Designing a minibinder against a Campylobacter cyclophilin-like fold protein

How does a small protein hold on to a surface made mostly of loops, where aromatic rings and prolines lie beside charged side chains? The rings favor nonpolar company, while the charges need water or a polar partner. That was the problem posed by our target, a cyclophilin-like fold protein from an unclassified Campylobacter.

The target sequence: MRVFKLFFAVILGINLAFGSEMRVEFSCENVRAVAVLGDTSAAKSFYENLPLELNLKDYAGREKIADLPVRLNFAGDPSSDGKVGDLGYFSPWGNLVLYYKPQPYYEGVINLGKFESGFDEIIKCERVLIQKAD

The starting minibinder, 92 residues long: DELEEAAEKIRPLFERYAEERGLELEAREVQYGDVTAHAFGLFSERGVPFYIAFSDDWAEFGDGSFPIENEEVAERVRENLEELEEEIEEAL

Structure prediction before any mutation:
Amino acid sequence: MRVFKLFFAVILGINLAFGSEMRVEFSCENVRAVAVLGDTSAAKSFYENLPLELNLKDYAGREKIADLPVRLNFAGDPSSDGKVGDLGYFSPWGNLVLYYKPQPYYEGVINLGKFESGFDEIIKCERVLIQKAD
Amino acid sequence: DELEEAAEKIRPLFERYAEERGLELEAREVQYGDVTAHAFGLFSERGVPFYIAFSDDWAEFGDGSFPIENEEVAERVRENLEELEEEIEEAL
Repeated sequence: MRVFKLFFAVILGINLAFGSEMRVEFSCENVRAVAVLGDTSAAKSFYENLPLELNLKDYAGREKIADLPVRLNFAGDPSSDGKVGDLGYFSPWGNLVLYYKPQPYYEGVINLGKFESGFDEIIKCERVLIQKAD
Repeated sequence: DELEEAAEKIRPLFERYAEERGLELEAREVQYGDVTAHAFGLFSERGVPFYIAFSDDWAEFGDGSFPIENEEVAERVRENLEELEEEIEEAL
């Protein structure tokens, strides 16, 4: 009885602290990466359109990009910079961006979130599956 | 076909505005599932202050989309470019 209550309380506390975040998993073969999405319209729109299977391409030796099969809803979202390990959306062309080099503020770029694990490995993949994660 | 005609009407409007403002026109076709859209953007070093993306039955400026008919696309683009120009003049 006491062990179950303590375990349940710890789990509930952990879940409440982390369960409000949208997490997504990128995967290819044996590689997994996890990104935590922000609270923007674009991040929610992206999350609601999962799962997706996308091709990653290199752009300019600074970032990986992937064409999306849908336009995201980014109403009210601010433009942003791109830090290493960020996940972004470039609204004019409707593509995802995975930044492995920093980019200063650029109108039209919207931050979706940030990778918390597996980033350096996942950017080497050519094709990724993206799905909701716990 | 009508989509290509609309795109060709839009191009010279964006080219003229780009030259007048020192912006760079970039254009491409983008694929959304089985739908092909045309996209035109006016690029600066600080971002894309103006773009359009459109297909047979929708167009988008900035963060929204709306139903369109292709014969109206060029007129709508002209109106939006003129509005942007007025906003820039007012900011100076």

Every structure and every effect on binding described here was computed, not measured in a laboratory. In each round, a script made one or more replacements in the best design so far, which we will call the incumbent. Replaced residues always belonged to the binder.

Round 1. We began with two loop replacements, Y32N and R46K. Tyr32 lay against the target's Pro69, Val70 and Arg71 and hydrogen-bonded to that arginine, while Arg46 shared a backbone hydrogen bond with target Glu107. All told, the variant was predicted to bind far more weakly. It could not be placed reliably on the target. Losing the broad tyrosine ring was a plausible cause, though the lysine may have contributed.

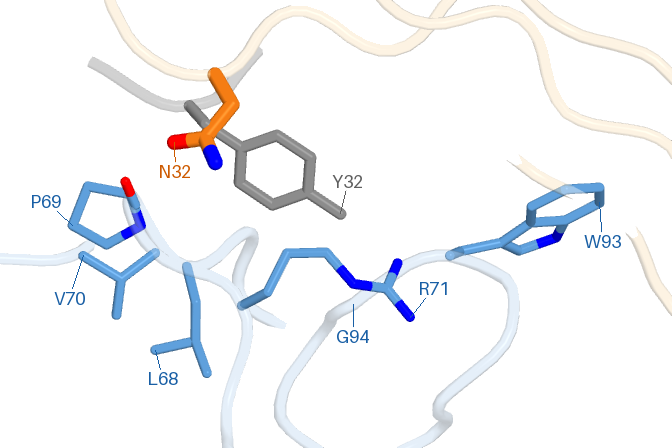
Y32N near target Pro69, Val70 and Arg71, overlaid on the earlier pose, with the old side chain gray, the new one orange and target residues blue. The close-ups each come from a single predicted structure, whose polar contacts are dashed; only those that persist from model to model count as bonds in the text.

Round 2. Next came G41F in strand 2 and E60A in strand 4. Gly41 grazed the target's Trp93, and Glu60 rested against target Arg71 in a salt bridge. Following these replacements, the modelled complex was much less stable. No dependable binding arrangement emerged. The phenylalanine may have crowded the tryptophan, and alanine could not pair with a charge.

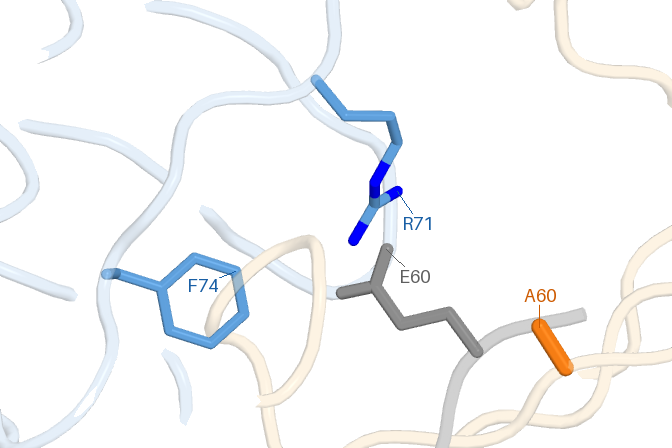
E60A beside target Arg71 and Phe74, overlaid on the earlier pose.

Round 3. This round combined V30F in strand 1 with E45D and D63N in loops. Val30 touched target Trp93, Glu45 brushed target Tyr106, and Asp63 leaned on target Phe74. Predicted affinity was severely compromised. The binder's position became uncertain, perhaps because a phenyl ring was too large for the valine's space, but the three effects could not be separated.

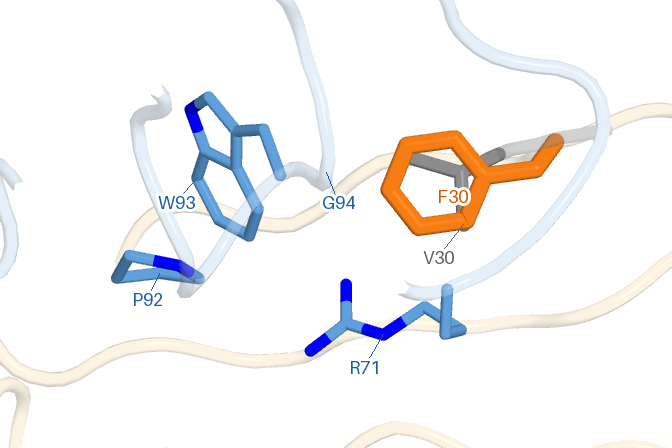
V30F with target Arg71, Pro92, Trp93 and Gly94.

Round 4. R28V changed a strand 1 arginine that lay against the target's Trp93, and G47V changed a loop glycine at the fringe of target Tyr106 and Glu107. The computed outcome for engagement of the target was a large loss. There was no trustworthy complex to inspect. Valine may have been too short at position 28, too restrictive for the loop at 47, or both.

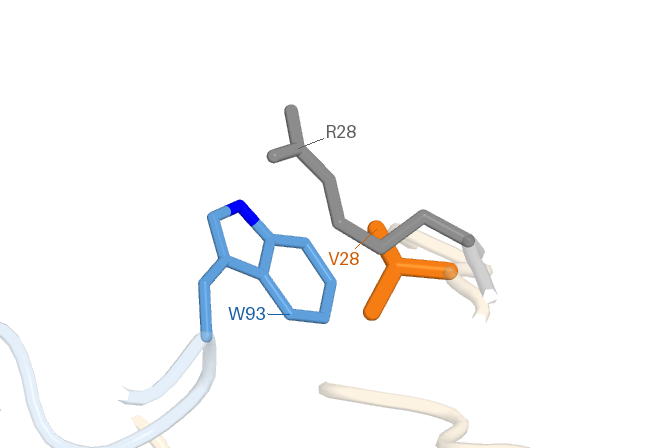
R28V beside target Trp93, overlaid on the earlier pose.

Round 5. Y32F removed the hydroxyl from the tyrosine that hydrogen-bonded to target Arg71, and R46G removed the side chain from the residue whose backbone met target Glu107. Introducing the pair decreased the binder's predicted affinity. Phe32 kept the ring's packing but lost the hydrogen bond, Gly46 kept its backbone bond, and binder Asp63 left target Phe74. Either the missing hydroxyl or a floppier loop could have been responsible.

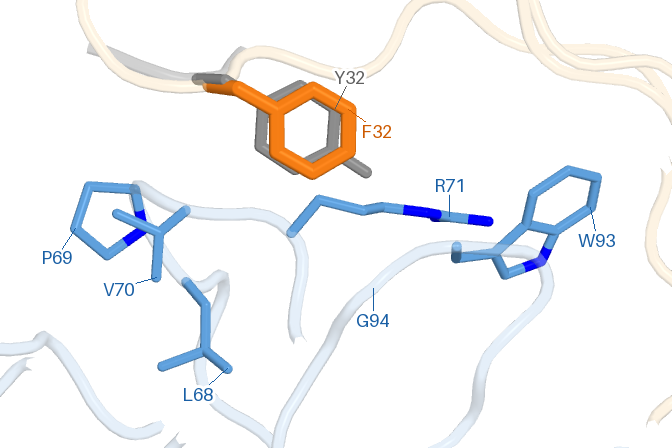
Y32F with target Pro69, Val70 and Arg71.

Round 6. D63L, on its own, put leucine in place of the loop aspartate beside the target's Phe74. All told, this variant was expected to bind much more weakly. It found no convincing seat on the target. Leucine beside an aromatic ring sounds attractive, but aspartate often supports tight turns, so the cost may have lain in the binder's own loop shape.

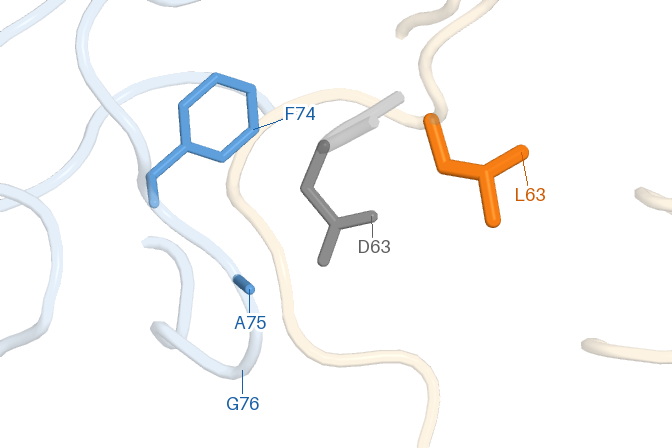
D63L near target Phe74, Ala75 and Gly76, overlaid on the earlier pose.

Round 7. F40L, R46D and E60D came together. Phe40, in strand 2, scarcely reached target Trp93; Arg46 had its backbone bond to target Glu107, and Glu60 its salt bridge to target Arg71. Following these replacements, the predicted complex was far less stable. Its geometry was unresolved. Asp46 might have repelled the target's glutamate, and Asp60 might have fallen short of the arginine. The starting design remained the incumbent.

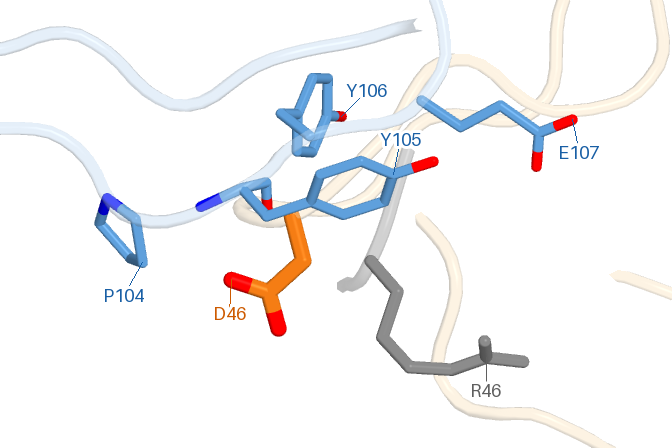
R46D near target Tyr105, Tyr106 and Glu107, overlaid on the earlier pose.

Round 8. V77I enlarged a valine in helix 2 that had no sustained contact with the target. Predicted affinity improved, and this design became the incumbent. Ile77 made no lasting contact either, and binder Asp63 no longer rested on target Phe74, so the contacts did not explain the gain. The extra carbon may have filled space within the binder.

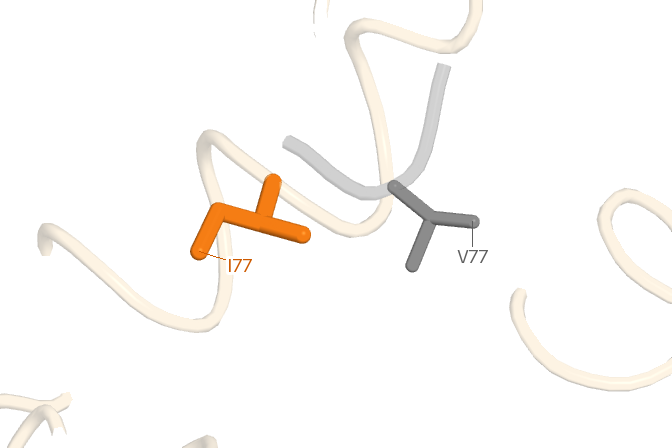
V77I, with the old binder overlaid on the new pose and no target residue close enough to draw.

Round 9. With Ile77 carried forward, we came to V48K and Y51L. Loop residue Val48 nestled against the target's Phe90 and Pro92 and shared a backbone hydrogen bond with its Glu107; Tyr51, in strand 3, met target Ser91 and Pro92. The predicted outcome for target engagement was a heavy loss. No reliable placement was found. A charge in a nonpolar patch and the loss of a ring against proline were both reasonable suspects.

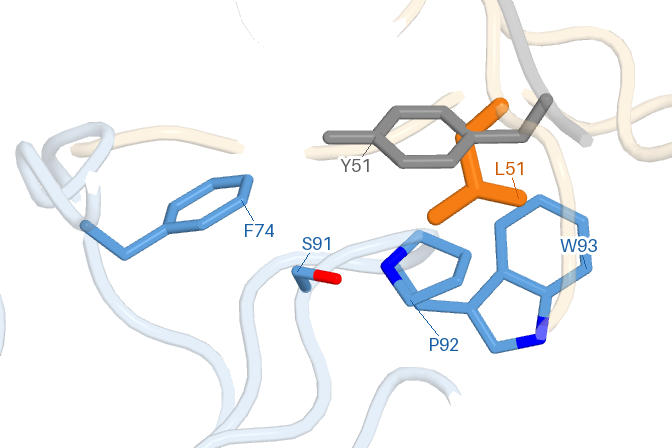
Y51L near target Ser91, Pro92 and Trp93, overlaid on the earlier pose.

Round 10. E69W exchanged a loop glutamate, then salt-bridged to the target's Arg71, for tryptophan. Introducing it lowered the binder's computed affinity. Trp69 made no persistent target contact. Binder Tyr32 and Tyr51 gained hydrogen bonds to target Arg71, while binder Val30 lost touch with target Trp93. Apparently those bonds did not make up for the lost charge pair and packing.

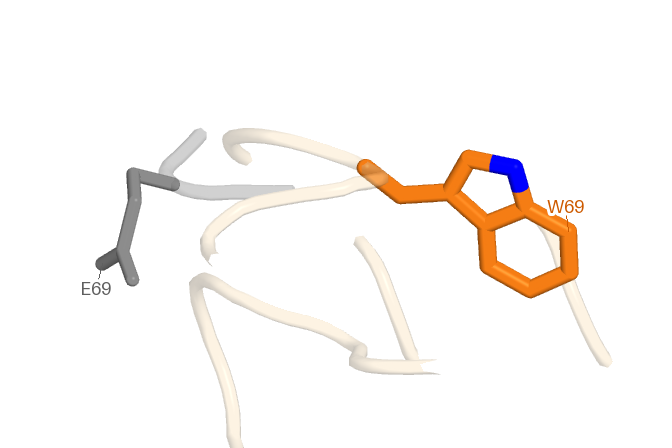
E69W, with the old binder overlaid on the new pose and no target residue close enough to draw.

Round 11. E26I and R28I in strand 1 joined F43W in strand 2. All three original residues pressed against the target's Trp93, and Phe43 also met its Phe90. All told, the variant was modelled as binding far more weakly. Its docking was too uncertain to read. Branched side chains and a larger ring probably disturbed the fit around the tryptophan, though none could be singled out.

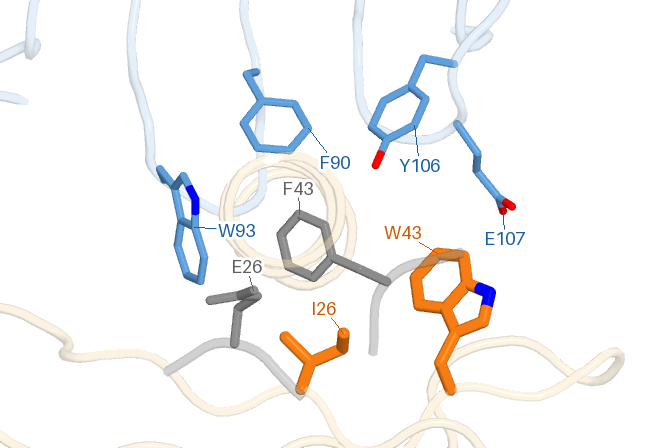
F43W and E26I near target Phe90 and Trp93, overlaid on the earlier pose.

Round 12. P49T, W58M and E69Y all fell in loops. Pro49 skimmed target Glu107, while Trp58 lay against target Arg71 and Glu69 paired with that arginine's charge. Following these replacements, the computed complex was less stable. None of the new residues held a target contact. Binder Tyr32 and Tyr51 again gained hydrogen bonds to Arg71, but binder Ser44 lost its backbone bond to target Tyr106, and binder Val48 left target Phe90. Removing the arginine's partners may have contributed.

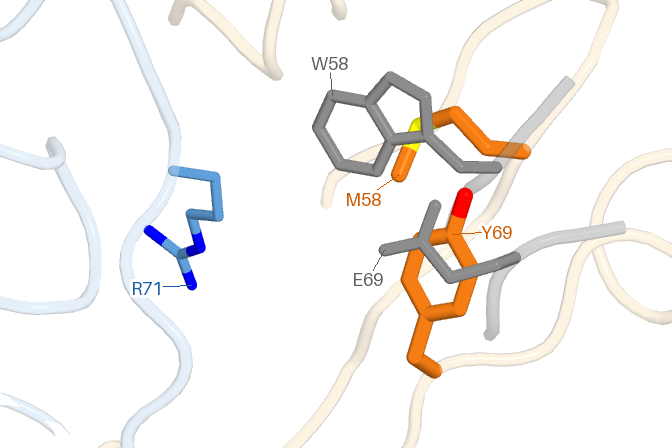
W58M and E69Y with target Arg71.

Round 13. R46Y alone changed the loop residue whose backbone bonded to the target's Glu107. Predicted affinity was compromised. Tyr46 kept that bond, so the contacts offered no explanation. Arginine may have suited the loop better, or offered a longer-range attraction to the glutamate.

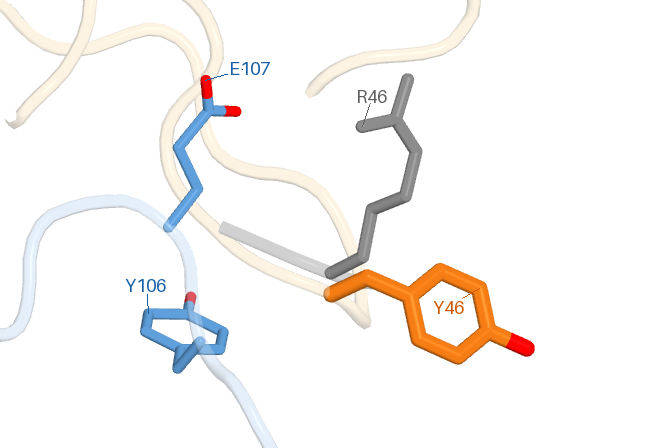
R46Y with target Tyr106 and Glu107.

Round 14. A27S in strand 1 and G41A in strand 2 came with D57R in a loop. Ala27 and Gly41 only grazed the target's Trp93, and Asp57 had no regular target partner. The predicted outcome for engagement was an improvement, and all three passed into the incumbent. Ala41 now sat against Trp93, Ser27 still only grazed it, and Arg57 found no steady partner. Binder Tyr32 reached target Gly94, while binder Ser44 lost its bond to target Tyr106. A methyl at 41 plausibly filled a gap too small for round 2's phenylalanine, but it was never tested alone.

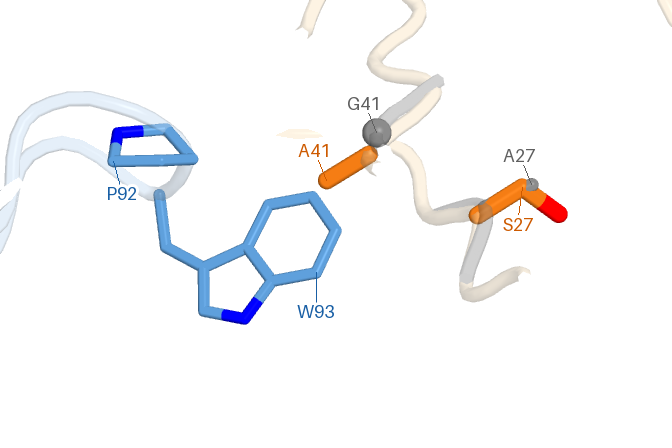
G41A and A27S with target Pro92 and Trp93.

Round 15. V48P and P49V swapped two loop neighbors. Val48 touched target Phe90 and Pro92 and bonded to the backbone of target Glu107, which Pro49 hardly reached. Introducing the swap sharply decreased predicted affinity. No credible complex resulted. Proline lacks an amide hydrogen and constrains the chain, so moving it may have spoiled the backbone pairing.

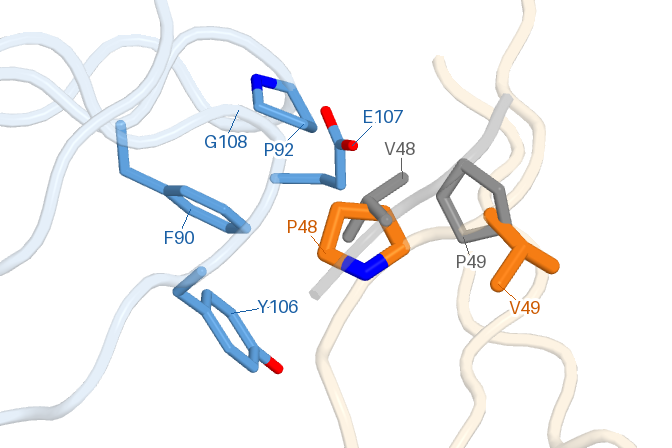
V48P and P49V with target Phe90, Pro92 and Glu107.

Round 16. R28L replaced the arginine beside target Trp93, and E60D shortened the glutamate that touched target Phe74 and Arg71 and salt-bridged the latter. All told, the variant was predicted to bind much more weakly. Its orientation was unsettled. Both new side chains had less reach, and either might have been the cause.

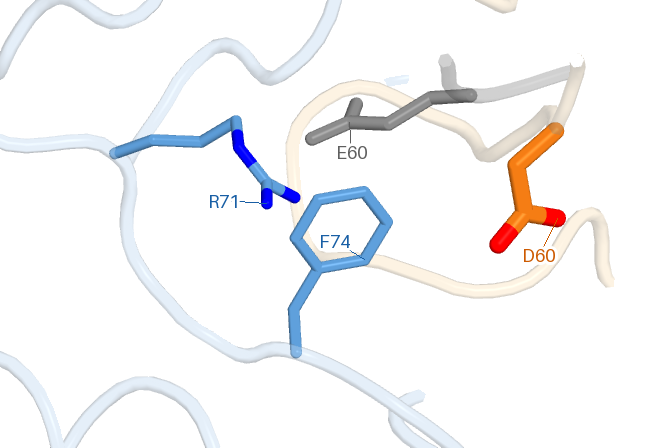
E60D near target Arg71 and Phe74, overlaid on the earlier pose.

Round 17. G33A and E72D were both loop replacements. Gly33 shared a backbone hydrogen bond with the target's Pro69, and Glu72 had no lasting target contact. Following them, the modelled complex was more stable, and the variant became the incumbent. Ala33 kept the bond and added packing against Pro69, Asp72 stayed out of steady contact, and binder Tyr32 left target Gly94. The methyl against the proline ring seemed the likelier contributor, although the pair was not separated.

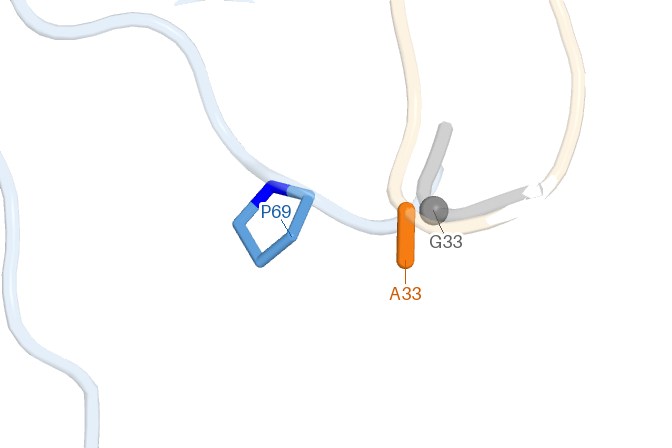
G33A with target Pro69.

Round 18. R28L now appeared by itself, replacing the strand 1 arginine that rested on the target's Trp93. Computed affinity was badly compromised. The binder had no well-defined position, and here the loss belonged to this one replacement. Arginine can lay its flat, charged tip over an indole ring, which could explain why leucine, like the valine and isoleucine tried earlier, appeared only in losing designs.

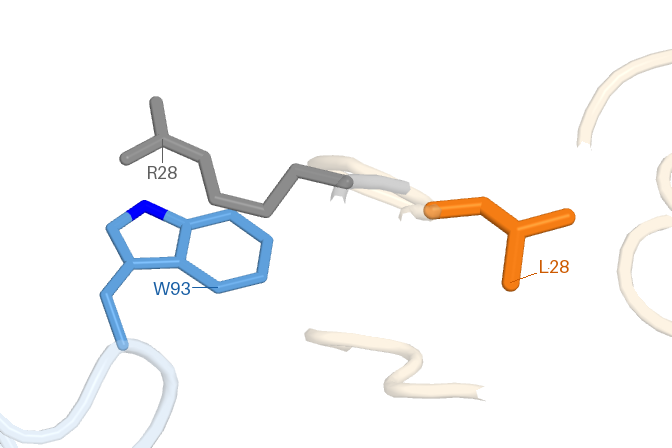
R28L beside target Trp93, overlaid on the earlier pose.

Round 19. Q31M in strand 1 accompanied A33H and E60I. Gln31 brushed target Leu68, Ala33 had its packing and backbone bond with target Pro69, and Glu60 by now only skimmed target Arg71 and Phe74. The predicted outcome for engagement was a large loss. No bound arrangement could be trusted. Histidine may have been too bulky where glycine and alanine fitted, though the other replacements could have mattered too.

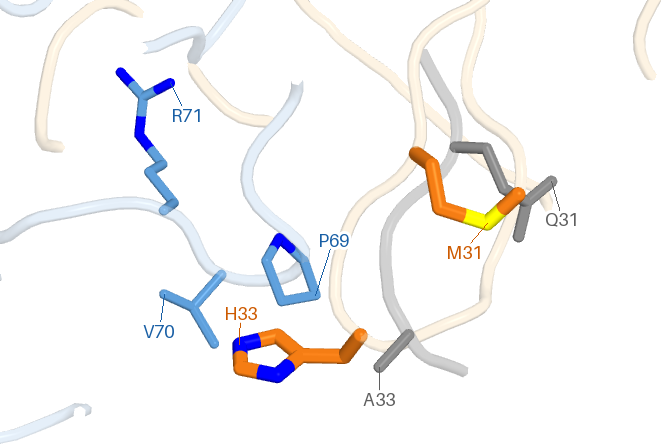
A33H and Q31M with target Pro69, Val70 and Arg71.

The best design overall was therefore the incumbent from round 17. It carried A27S, G33A, G41A, D57R, E72D and V77I, had a confidently modelled interface, and was predicted to bind far better than the start.

Its sequence: DELEEAAEKIRPLFERYAEERGLELESREVQYADVTAHAFALFSERGVPFYIAFSDRWAEFGDGSFPIENEDVAERIRENLEELEEEIEEAL

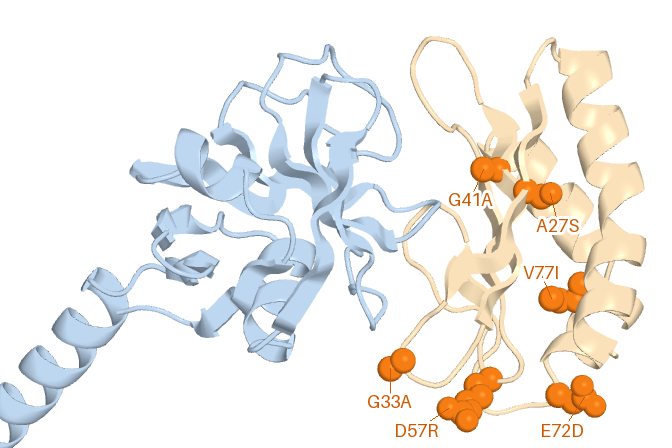
The whole final complex, with the target pale blue, the binder pale orange and the side chains that differ from the start as orange spheres.

So what did this target want from a binder? The predictions favored a close-fitting bed for its Trp93, made of binder Glu26, Arg28, Val30, Ala39, Ala41 and Phe43. The case for arginine at 28 was the clearest, and grouped replacements suggested keeping 30 and 41 compact. Beside that bed, the target's Phe90 and Pro92 were covered by the nonpolar surfaces of binder Phe43, Val48 and Tyr51, while the backbones of Arg46 and Val48 held target Glu107.

Along the target's Pro69 to Arg71 stretch, the favored binder offered tyrosine at 32 and a small alanine at 33, with the rings of Trp58 and Phe66 against the arginine. The predictions also favored isoleucine at 77 and keeping the acidic residues at binder positions 60, 63 and 69, although none was a firm contact in the final complex and 60 was never changed alone.

They argued against aliphatic side chains at 28, leucine at 63, tyrosine at 46 and aromatic rings at 69. More tentatively, since these came in combinations, they argued against bulk at 30, 33, 41 or 43 and against lysine or proline at 48. On the whole, the predictions favored keeping the aromatic contacts and backbone pairing while adding only a little volume at a time.